# Side-chain swaps in a nanobody designed against a 2Fe-2S ferredoxin-type protein

The target is a 2Fe-2S ferredoxin-type domain-containing protein from a Planctomycetota bacterium.

Target sequence: MSKITVISATETKVAEGNGSLLEVCYDHDLPIPFGCQSGKCGICTVKVVDGKLAETSRSEAAILEAFDCGEGVRLACQAHVAGDVVLEPING

Starting nanobody, numbered sequentially rather than by an antibody scheme: QVQLQESGGGLVQAGGSLRLSCAASGRTYSTAGMGWFRQAPGKEREFVATIVWIGGRTYYTDSVKGRFTISRDNAKNTVYLQMNSLKPDDTAVYYCAALNDLLVDYEDEGDYNYWGQGTQVTVSS

This is the structural model for those sequences.
Amino acid sequence: MSKITVISATETKVAEGNGSLLEVCYDHDLPIPFGCQSGKCGICTVKVVDGKLAETSRSEAAILEAFDCGEGVRLACQAHVAGDVVLEPING
Amino acid sequence: QVQLQESGGGLVQAGGSLRLSCAASGRTYSTAGMGWFRQAPGKEREFVATIVWIGGRTYYTDSVKGRFTISRDNAKNTVYLQMNSLKPDDTAVYYCAALNDLLVDYEDEGDYNYWGQGTQVTVSS
Repeated sequence: MSKITVISATETKVAEGNGSLLEVCYDHDLPIPFGCQSGKCGICTVKVVDGKLAETSRSEAAILEAFDCGEGVRLACQAHVAGDVVLEPING
Repeated sequence: QVQLQESGGGLVQAGGSLRLSCAASGRTYSTAGMGWFRQAPGKEREFVATIVWIGGRTYYTDSVKGRFTISRDNAKNTVYLQMNSLKPDDTAVYYCAALNDLLVDYEDEGDYNYWGQGTQVTVSS
């Protein structure tokens, strides 16, 4: 189990979880917005403020690079937990 | 099925400001971005600005950079176009548009899947 901290525009919320970040967020009502959940819309974009998530897949990395999202940016719906992490949603 | 409803148009003097709103309803979870196009009388519809959800990235046509700001209120599924320092050349019907998938050419109206009915902006000298 890892400690996941989400710092949104309106609150900071903490949960413990592992595996799919999408599932952890739904299970604990973490304040990250989701839409398509397939990496195609980008609403779930987060900045990794501290720690890291599991290694980015080739497909996720390609779309983030195509839009010049910058270092430390991930699609939460495609990410997996790989230790304690602090996240900041871009759209929420 | 996404429905778009524009509001905030009207008559304003040159140098003035207006804020356009575009409220999205329906299957809004399937959208990846929203933007604005405009059509002046006798001209083709042209790109103004788009915001995409990935990274919160914004894109503007050159003639509005520094004067217009596009933004989104995620809680209301609403996109805004704040228009400052308005010029008579900005007079047009402004259309809200939405796209389902991320695209690399946001100036191409043919790639937008949903359109509003338009709102008139008239800038008098």

All structures and outcomes here are computed predictions, not laboratory measurements.

## Trial 1: A32V and L103I

Swapping in A32V and L103I has a negative predicted effect relative to the starting design, the first incumbent. Binder A32, in CDR1, rests against target C41, while L103, in CDR3, only grazes target F67. The variant cannot be placed reliably on the target. Valine may crowd C41, but the two swaps cannot be judged separately.

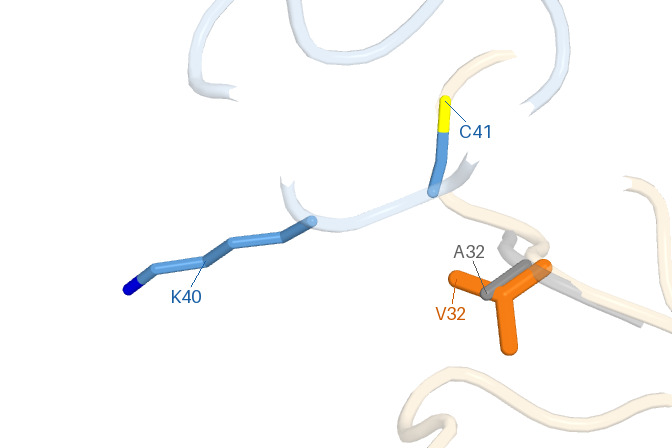
Binder swap A32V beside target K40 and C41, with the old side chain gray, the new one orange and target residues blue. Each close-up shows one of several predicted models, with close polar atoms joined by dashes; the text follows the consensus of the predictions, so the two can differ.

## Trial 2: T31V

T31V alone is predicted to impair binding. This CDR1 threonine makes only marginal contact with target C41, and valine keeps its shape while replacing the hydroxyl with a methyl. No dependable binding arrangement emerges, a result that so faint a contact does not explain.

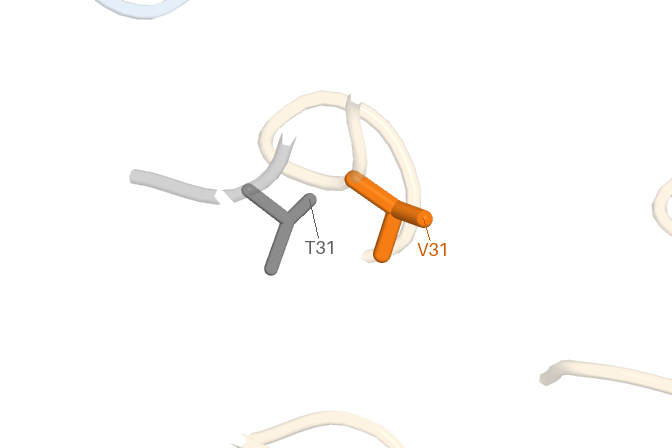
Binder swap T31V, with no target residue near enough to be drawn.

## Trial 3: I54L and Y59Q

With I54L and Y59Q, both in CDR2, the modelled interaction gets weaker. Binder I54 nestles among target G42, I63, F67, C69 and L75, a largely hydrophobic patch, whereas Y59 just brushes F67. The variant's placement is uncertain. Leucine branches differently from isoleucine and may fit the patch less well, although losing the tyrosine ring could also matter.

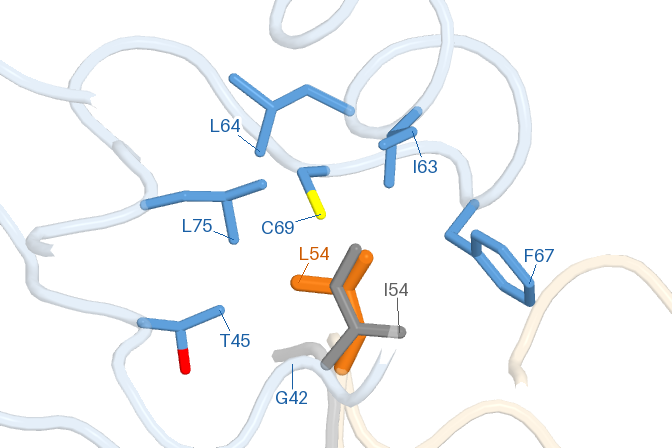
Binder swap I54L among target G42, T45, I63, L64, F67, C69 and L75.

## Trial 4: G56N and Y59P

The design carrying G56N and Y59P is inferior by the score. In the incumbent, binder G56 lies at the fringe of target I90 and N91, and Y59 at the fringe of target F67. The new contacts cannot be assigned with confidence. Proline restricts the backbone and removes an amide hydrogen, so it may distort CDR2, but asparagine could contribute too.

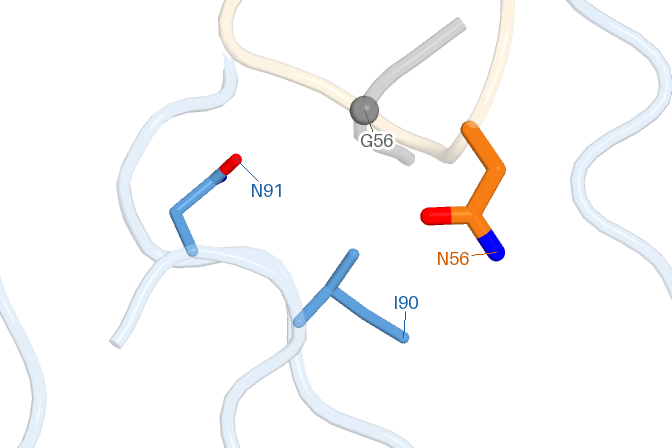
Binder swap G56N near target I90 and N91, with the variant overlaid on the earlier design's pose.

## Trial 5: L102S

The predicted effect of L102S is negative. Binder L102 reaches from CDR3 to target K40, C41, I63 and F67, bridging a loop and a helix. With serine, the model finds no convincing complex. A short polar side chain probably cannot cover the nonpolar surface that leucine buries.

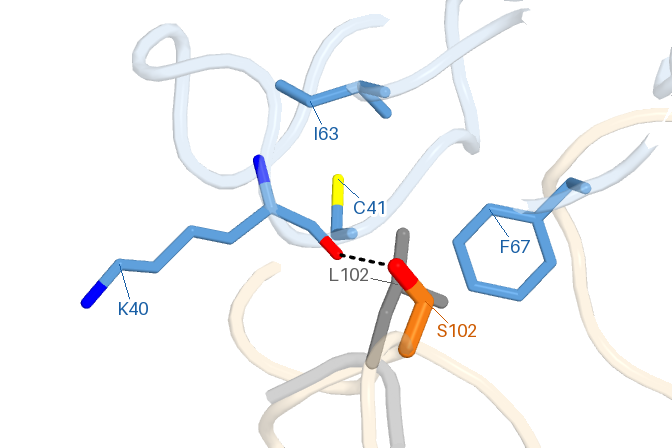
Binder swap L102S with target K40, C41, I63 and F67.

## Trial 6: I54Y

I54Y weakens the modelled interaction. The binder's isoleucine fits against target G42, I63, F67, C69 and L75, while the tyrosine variant has no well-defined position on the target. A long, flat ring with a polar tip seems poorly suited to a site that accommodates a compact aliphatic group.

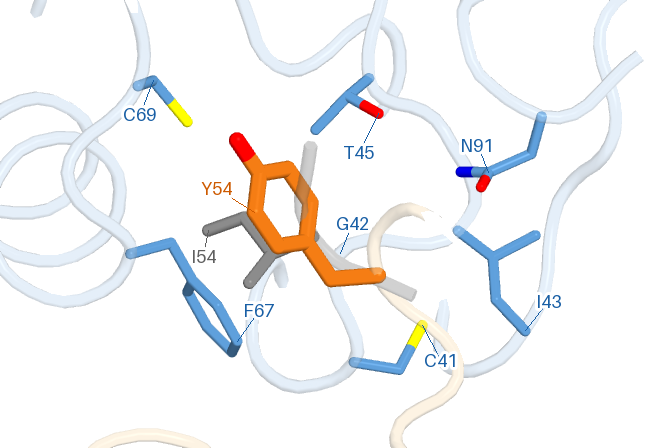
Binder swap I54Y with target C41, G42, I43, T45, F67, C69 and N91.

## Trial 7: G33A and L103F

Together, G33A and L103F are predicted to impair binding, so the starting design remains the incumbent. Binder G33 has no consistent target contact, and L103 only skims target F67. The variant does not dock convincingly. An added methyl might disturb CDR1, or the ring might crowd the target helix, but the original contacts establish neither.

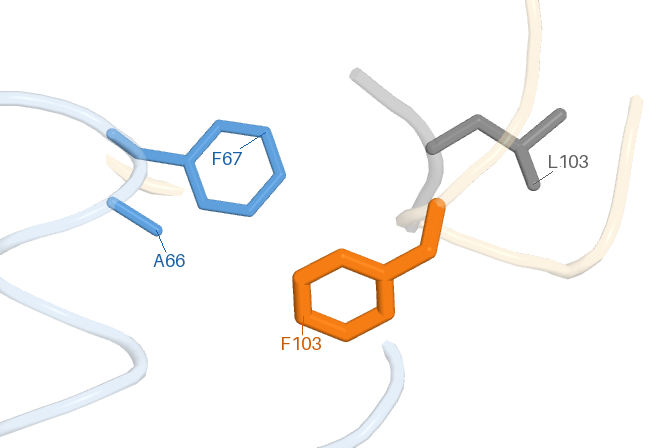
Binder swap L103F near target A66 and F67.

## Trial 8: T31L and L103V

Together, T31L and L103V are predicted to improve binding, and both pass into the new incumbent. Like their predecessors, binder L31 and V103 only graze target C41 and F67, respectively.

The contacts change elsewhere. Binder V52 and Y59 now lie against target F67, and Y59 also forms a hydrogen bond to its backbone. Meanwhile, binder Y106 loses its packing against F67, and I54 its packing against target G42. The benefit may therefore be indirect, with CDR2 settling more closely around F67. Neither swap can be credited alone.

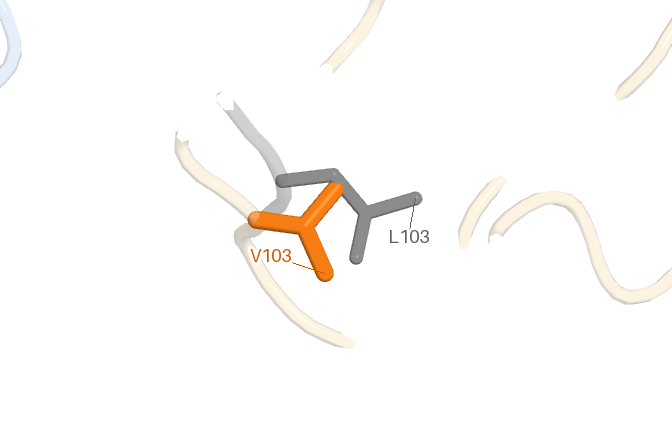
Binder swap L103V, with no target residue near enough to be drawn.

## Trial 9: Y59M and D101Q

Y59M with D101Q makes the modelled interaction much weaker. In the incumbent, binder Y59 both packs against target F67 and bonds to its backbone, while D101 in CDR3 leans on target K40. The variant lacks a reliable placement. Methionine offers neither ring nor hydroxyl, and glutamine removes a negative charge beside a lysine, so either swap could be costly.

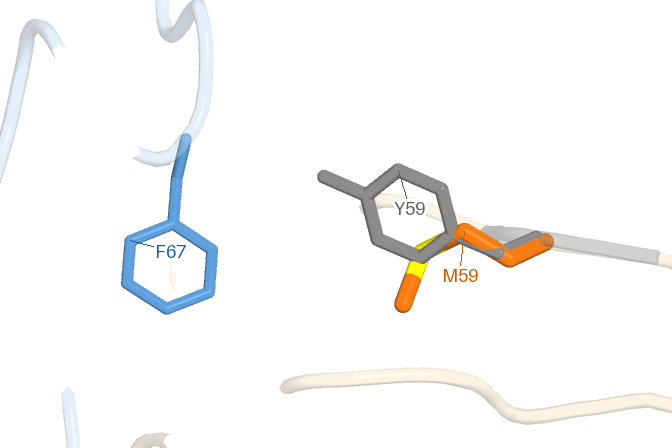
Binder swap Y59M beside target F67.

## Trial 10: G33A and G55R

Combining G33A and G55R gives a design far inferior by the score. Binder G33 makes no lasting contact with the target, but the backbone of G55 hydrogen-bonds to target T45, on a strand. No credible complex is obtained for the variant. Arginine may obstruct this close approach or disfavor a turn that glycine allows, though G33A could share the cost.

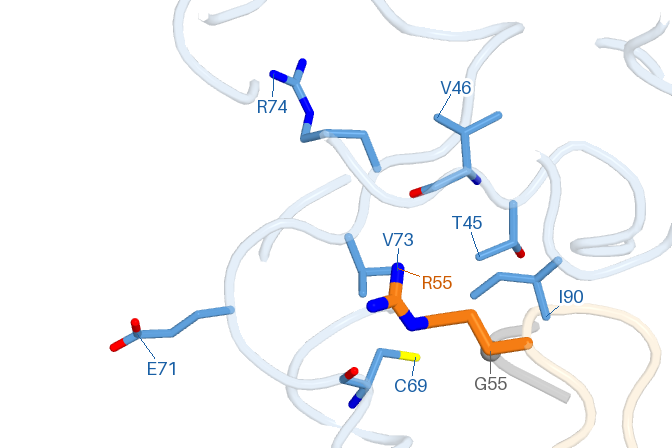
Binder swap G55R overlaid on the earlier design's pose, near target T45, V46, C69, E71, V73, R74 and I90.

## Trial 11: S30A and A32I

For the CDR1 swaps S30A and A32I, the predicted effect is strongly negative. Binder S30 scarcely reaches target C41, whereas A32 sits directly against it. The variant's binding geometry is unresolved. Isoleucine plausibly needs more room than the target loop leaves, although the lost serine hydroxyl is not tested separately.

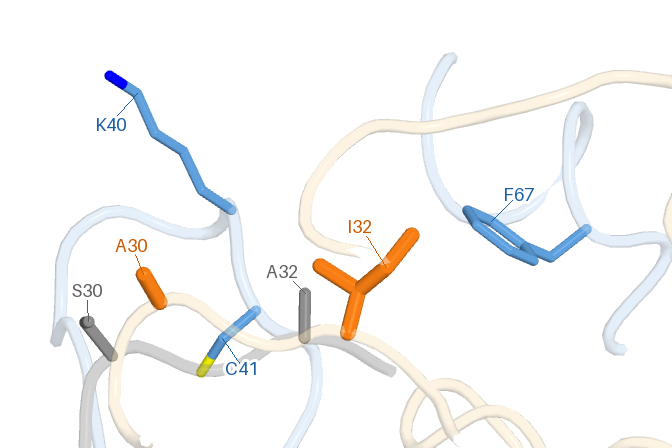
Binder swaps A32I and S30A with target K40, C41 and F67.

## Trial 12: A32T and D101Q

A32T and D101Q are predicted to impair binding greatly. Binder A32 and D101 touch neighboring residues of one target loop, C41 and K40 respectively, and no trustworthy contacts can be read from the variant. Threonine adds bulk and polarity beside the cysteine, while glutamine removes charge beside the lysine. Either could upset the fit to this loop.

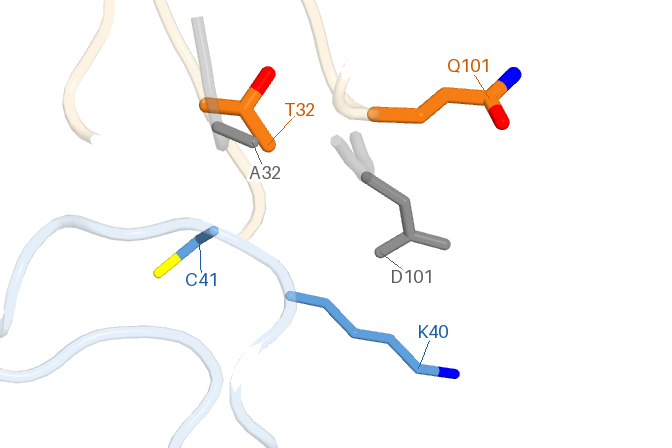
Binder swaps A32T and D101Q beside target K40 and C41.

## Trial 13: G56S

With G56S the modelled interaction gets stronger, and the swap joins the incumbent. Binder G56 lightly touches target I90, and serine extends that light contact to N91. Nearby, binder I54 regains its packing against target G42. The gain belongs to this single swap, and may come from steadying the CDR2 turn, since serine itself touches so little.

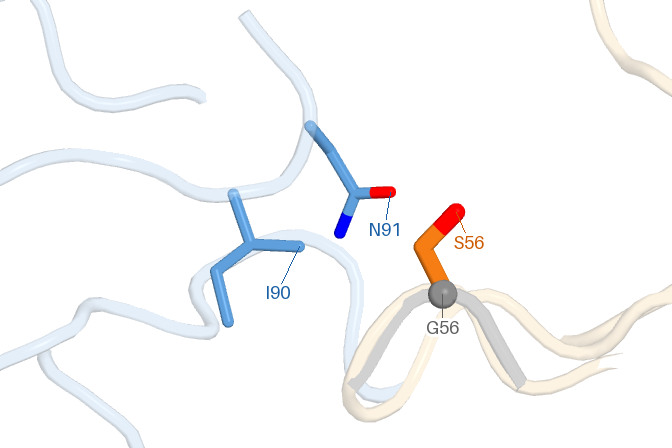
Binder swap G56S near target I90 and N91.

## Trial 14: V52I and N100S

The pair V52I and N100S is inferior to the incumbent by the score. Binder I52 meets target F67 as valine does, while S100 loses the asparagine's faint contact with target K40.

Elsewhere, binder W53 gains packing against target C41, and R57 a hydrogen bond to the backbone of target D68. However, binder I54 loses its contact with target L64, and Y59 gives up both its packing and its hydrogen bond at F67. These losses along the helix appear to outweigh the gains. The larger isoleucine may displace Y59, but its effect is not isolated.

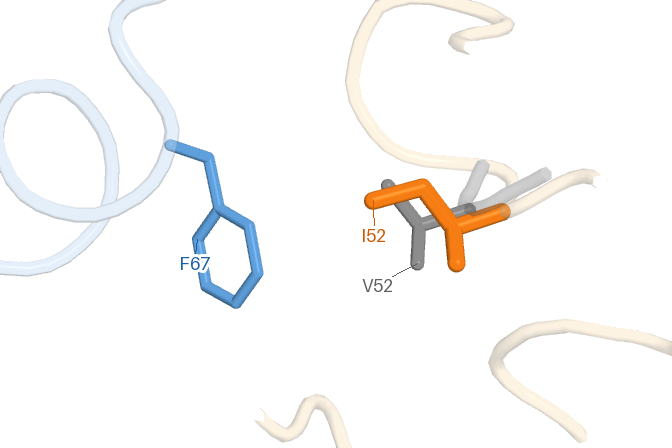
Binder swap V52I beside target F67.

## Trial 15: L102Y

L102Y has a large negative predicted effect. The incumbent's L102 lies against target K40, C41, I63 and F67, and shares a backbone-to-backbone hydrogen bond with K40. With tyrosine, the binder cannot be positioned confidently. Since serine also fares poorly here, the site seems to need both the moderate size and the nonpolar character of leucine.

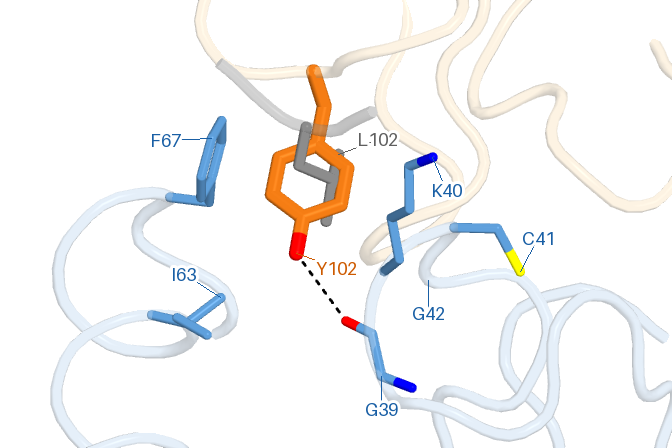
Binder swap L102Y among target G39, K40, C41, G42, I63 and F67.

## Trial 16: D101E and D111N

The predicted effect of the CDR3 swaps D101E and D111N is positive, and both are carried forward. By this stage binder D101 only brushes target K40, and glutamate does the same. Binder position 111 has no stable target contact before or after. The pair keeps an acid near the lysine and removes a negative charge elsewhere, but the contacts do not explain the gain or show which swap supplies it.

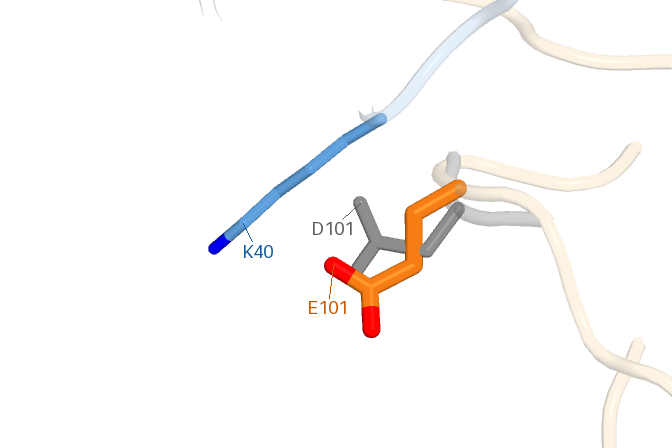
Binder swap D101E near target K40.

## Trial 17: A32G and G55R

The modelled interaction becomes far weaker with A32G and G55R, leaving the incumbent unchanged. Glycine removes the binder methyl that rests on target C41, and arginine adds bulk where the binder backbone bonds to target T45. The resulting complex is too uncertain to interpret. Both trials containing G55R fare much worse, which casts suspicion on it, although each includes a second swap.

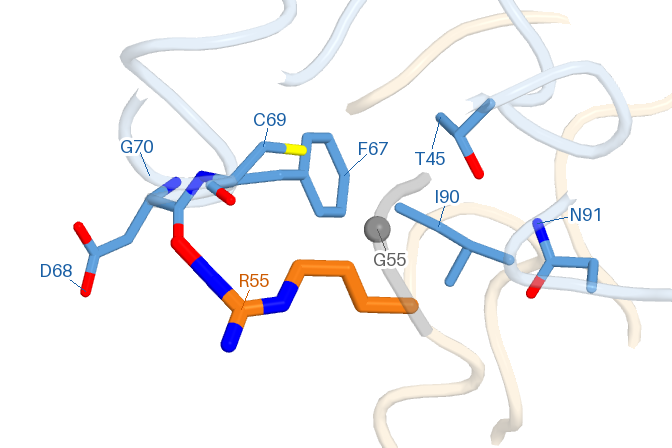
Binder swap G55R with target T45, F67, D68, C69, G70, I90 and N91.

## The design with T31L, G56S, D101E, L103V and D111N

The best design overall is the incumbent from trial 16. It is far superior to the start by the score, and its interface is predicted with moderate confidence.

Final sequence: QVQLQESGGGLVQAGGSLRLSCAASGRTYSLAGMGWFRQAPGKEREFVATIVWIGSRTYYTDSVKGRFTISRDNAKNTVYLQMNSLKPDDTAVYYCAALNELVVDYEDEGNYNYWGQGTQVTVSS

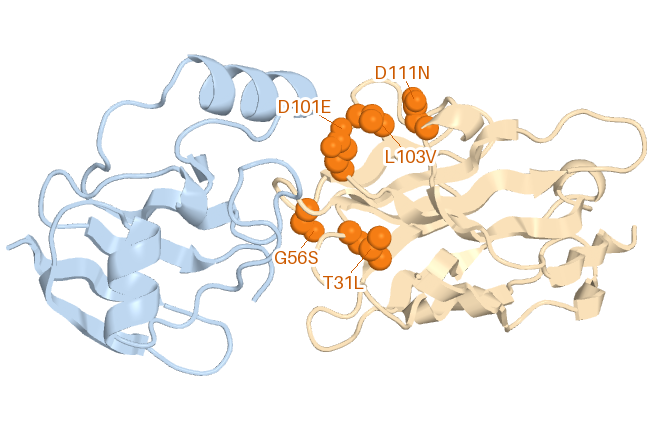
The whole final complex, with the target pale blue, the binder pale orange and side chains that differ from the start as orange spheres.

## What the target wants from a binder

The predictions favor compact hydrophobic side chains against the target helix bearing I63, L64 and F67 and the loop from K40 to I43. Binder I54 and L102 each span both features. Binder V52 and Y59 add packing around target F67, whose backbone accepts hydrogen bonds from binder R57 and Y59. Binder W53 covers target G42 and I43 and makes a backbone hydrogen bond to target N91, which framework residue N74 also touches.

Close approaches appear to suit small binder residues, with alanine at 32 against target C41 and glycine at 55 beside target T45. The predicted gains all come from the margins of the interface or beyond: serine at binder position 56, L31 together with V103, and E101 together with N111.

The predictions argue most directly against tyrosine at binder position 54, serine or tyrosine at 102, and valine at 31. On the less certain evidence of paired swaps, they also disfavor replacing binder A32, G33, G55 or Y59, or neutralizing the acid at 101.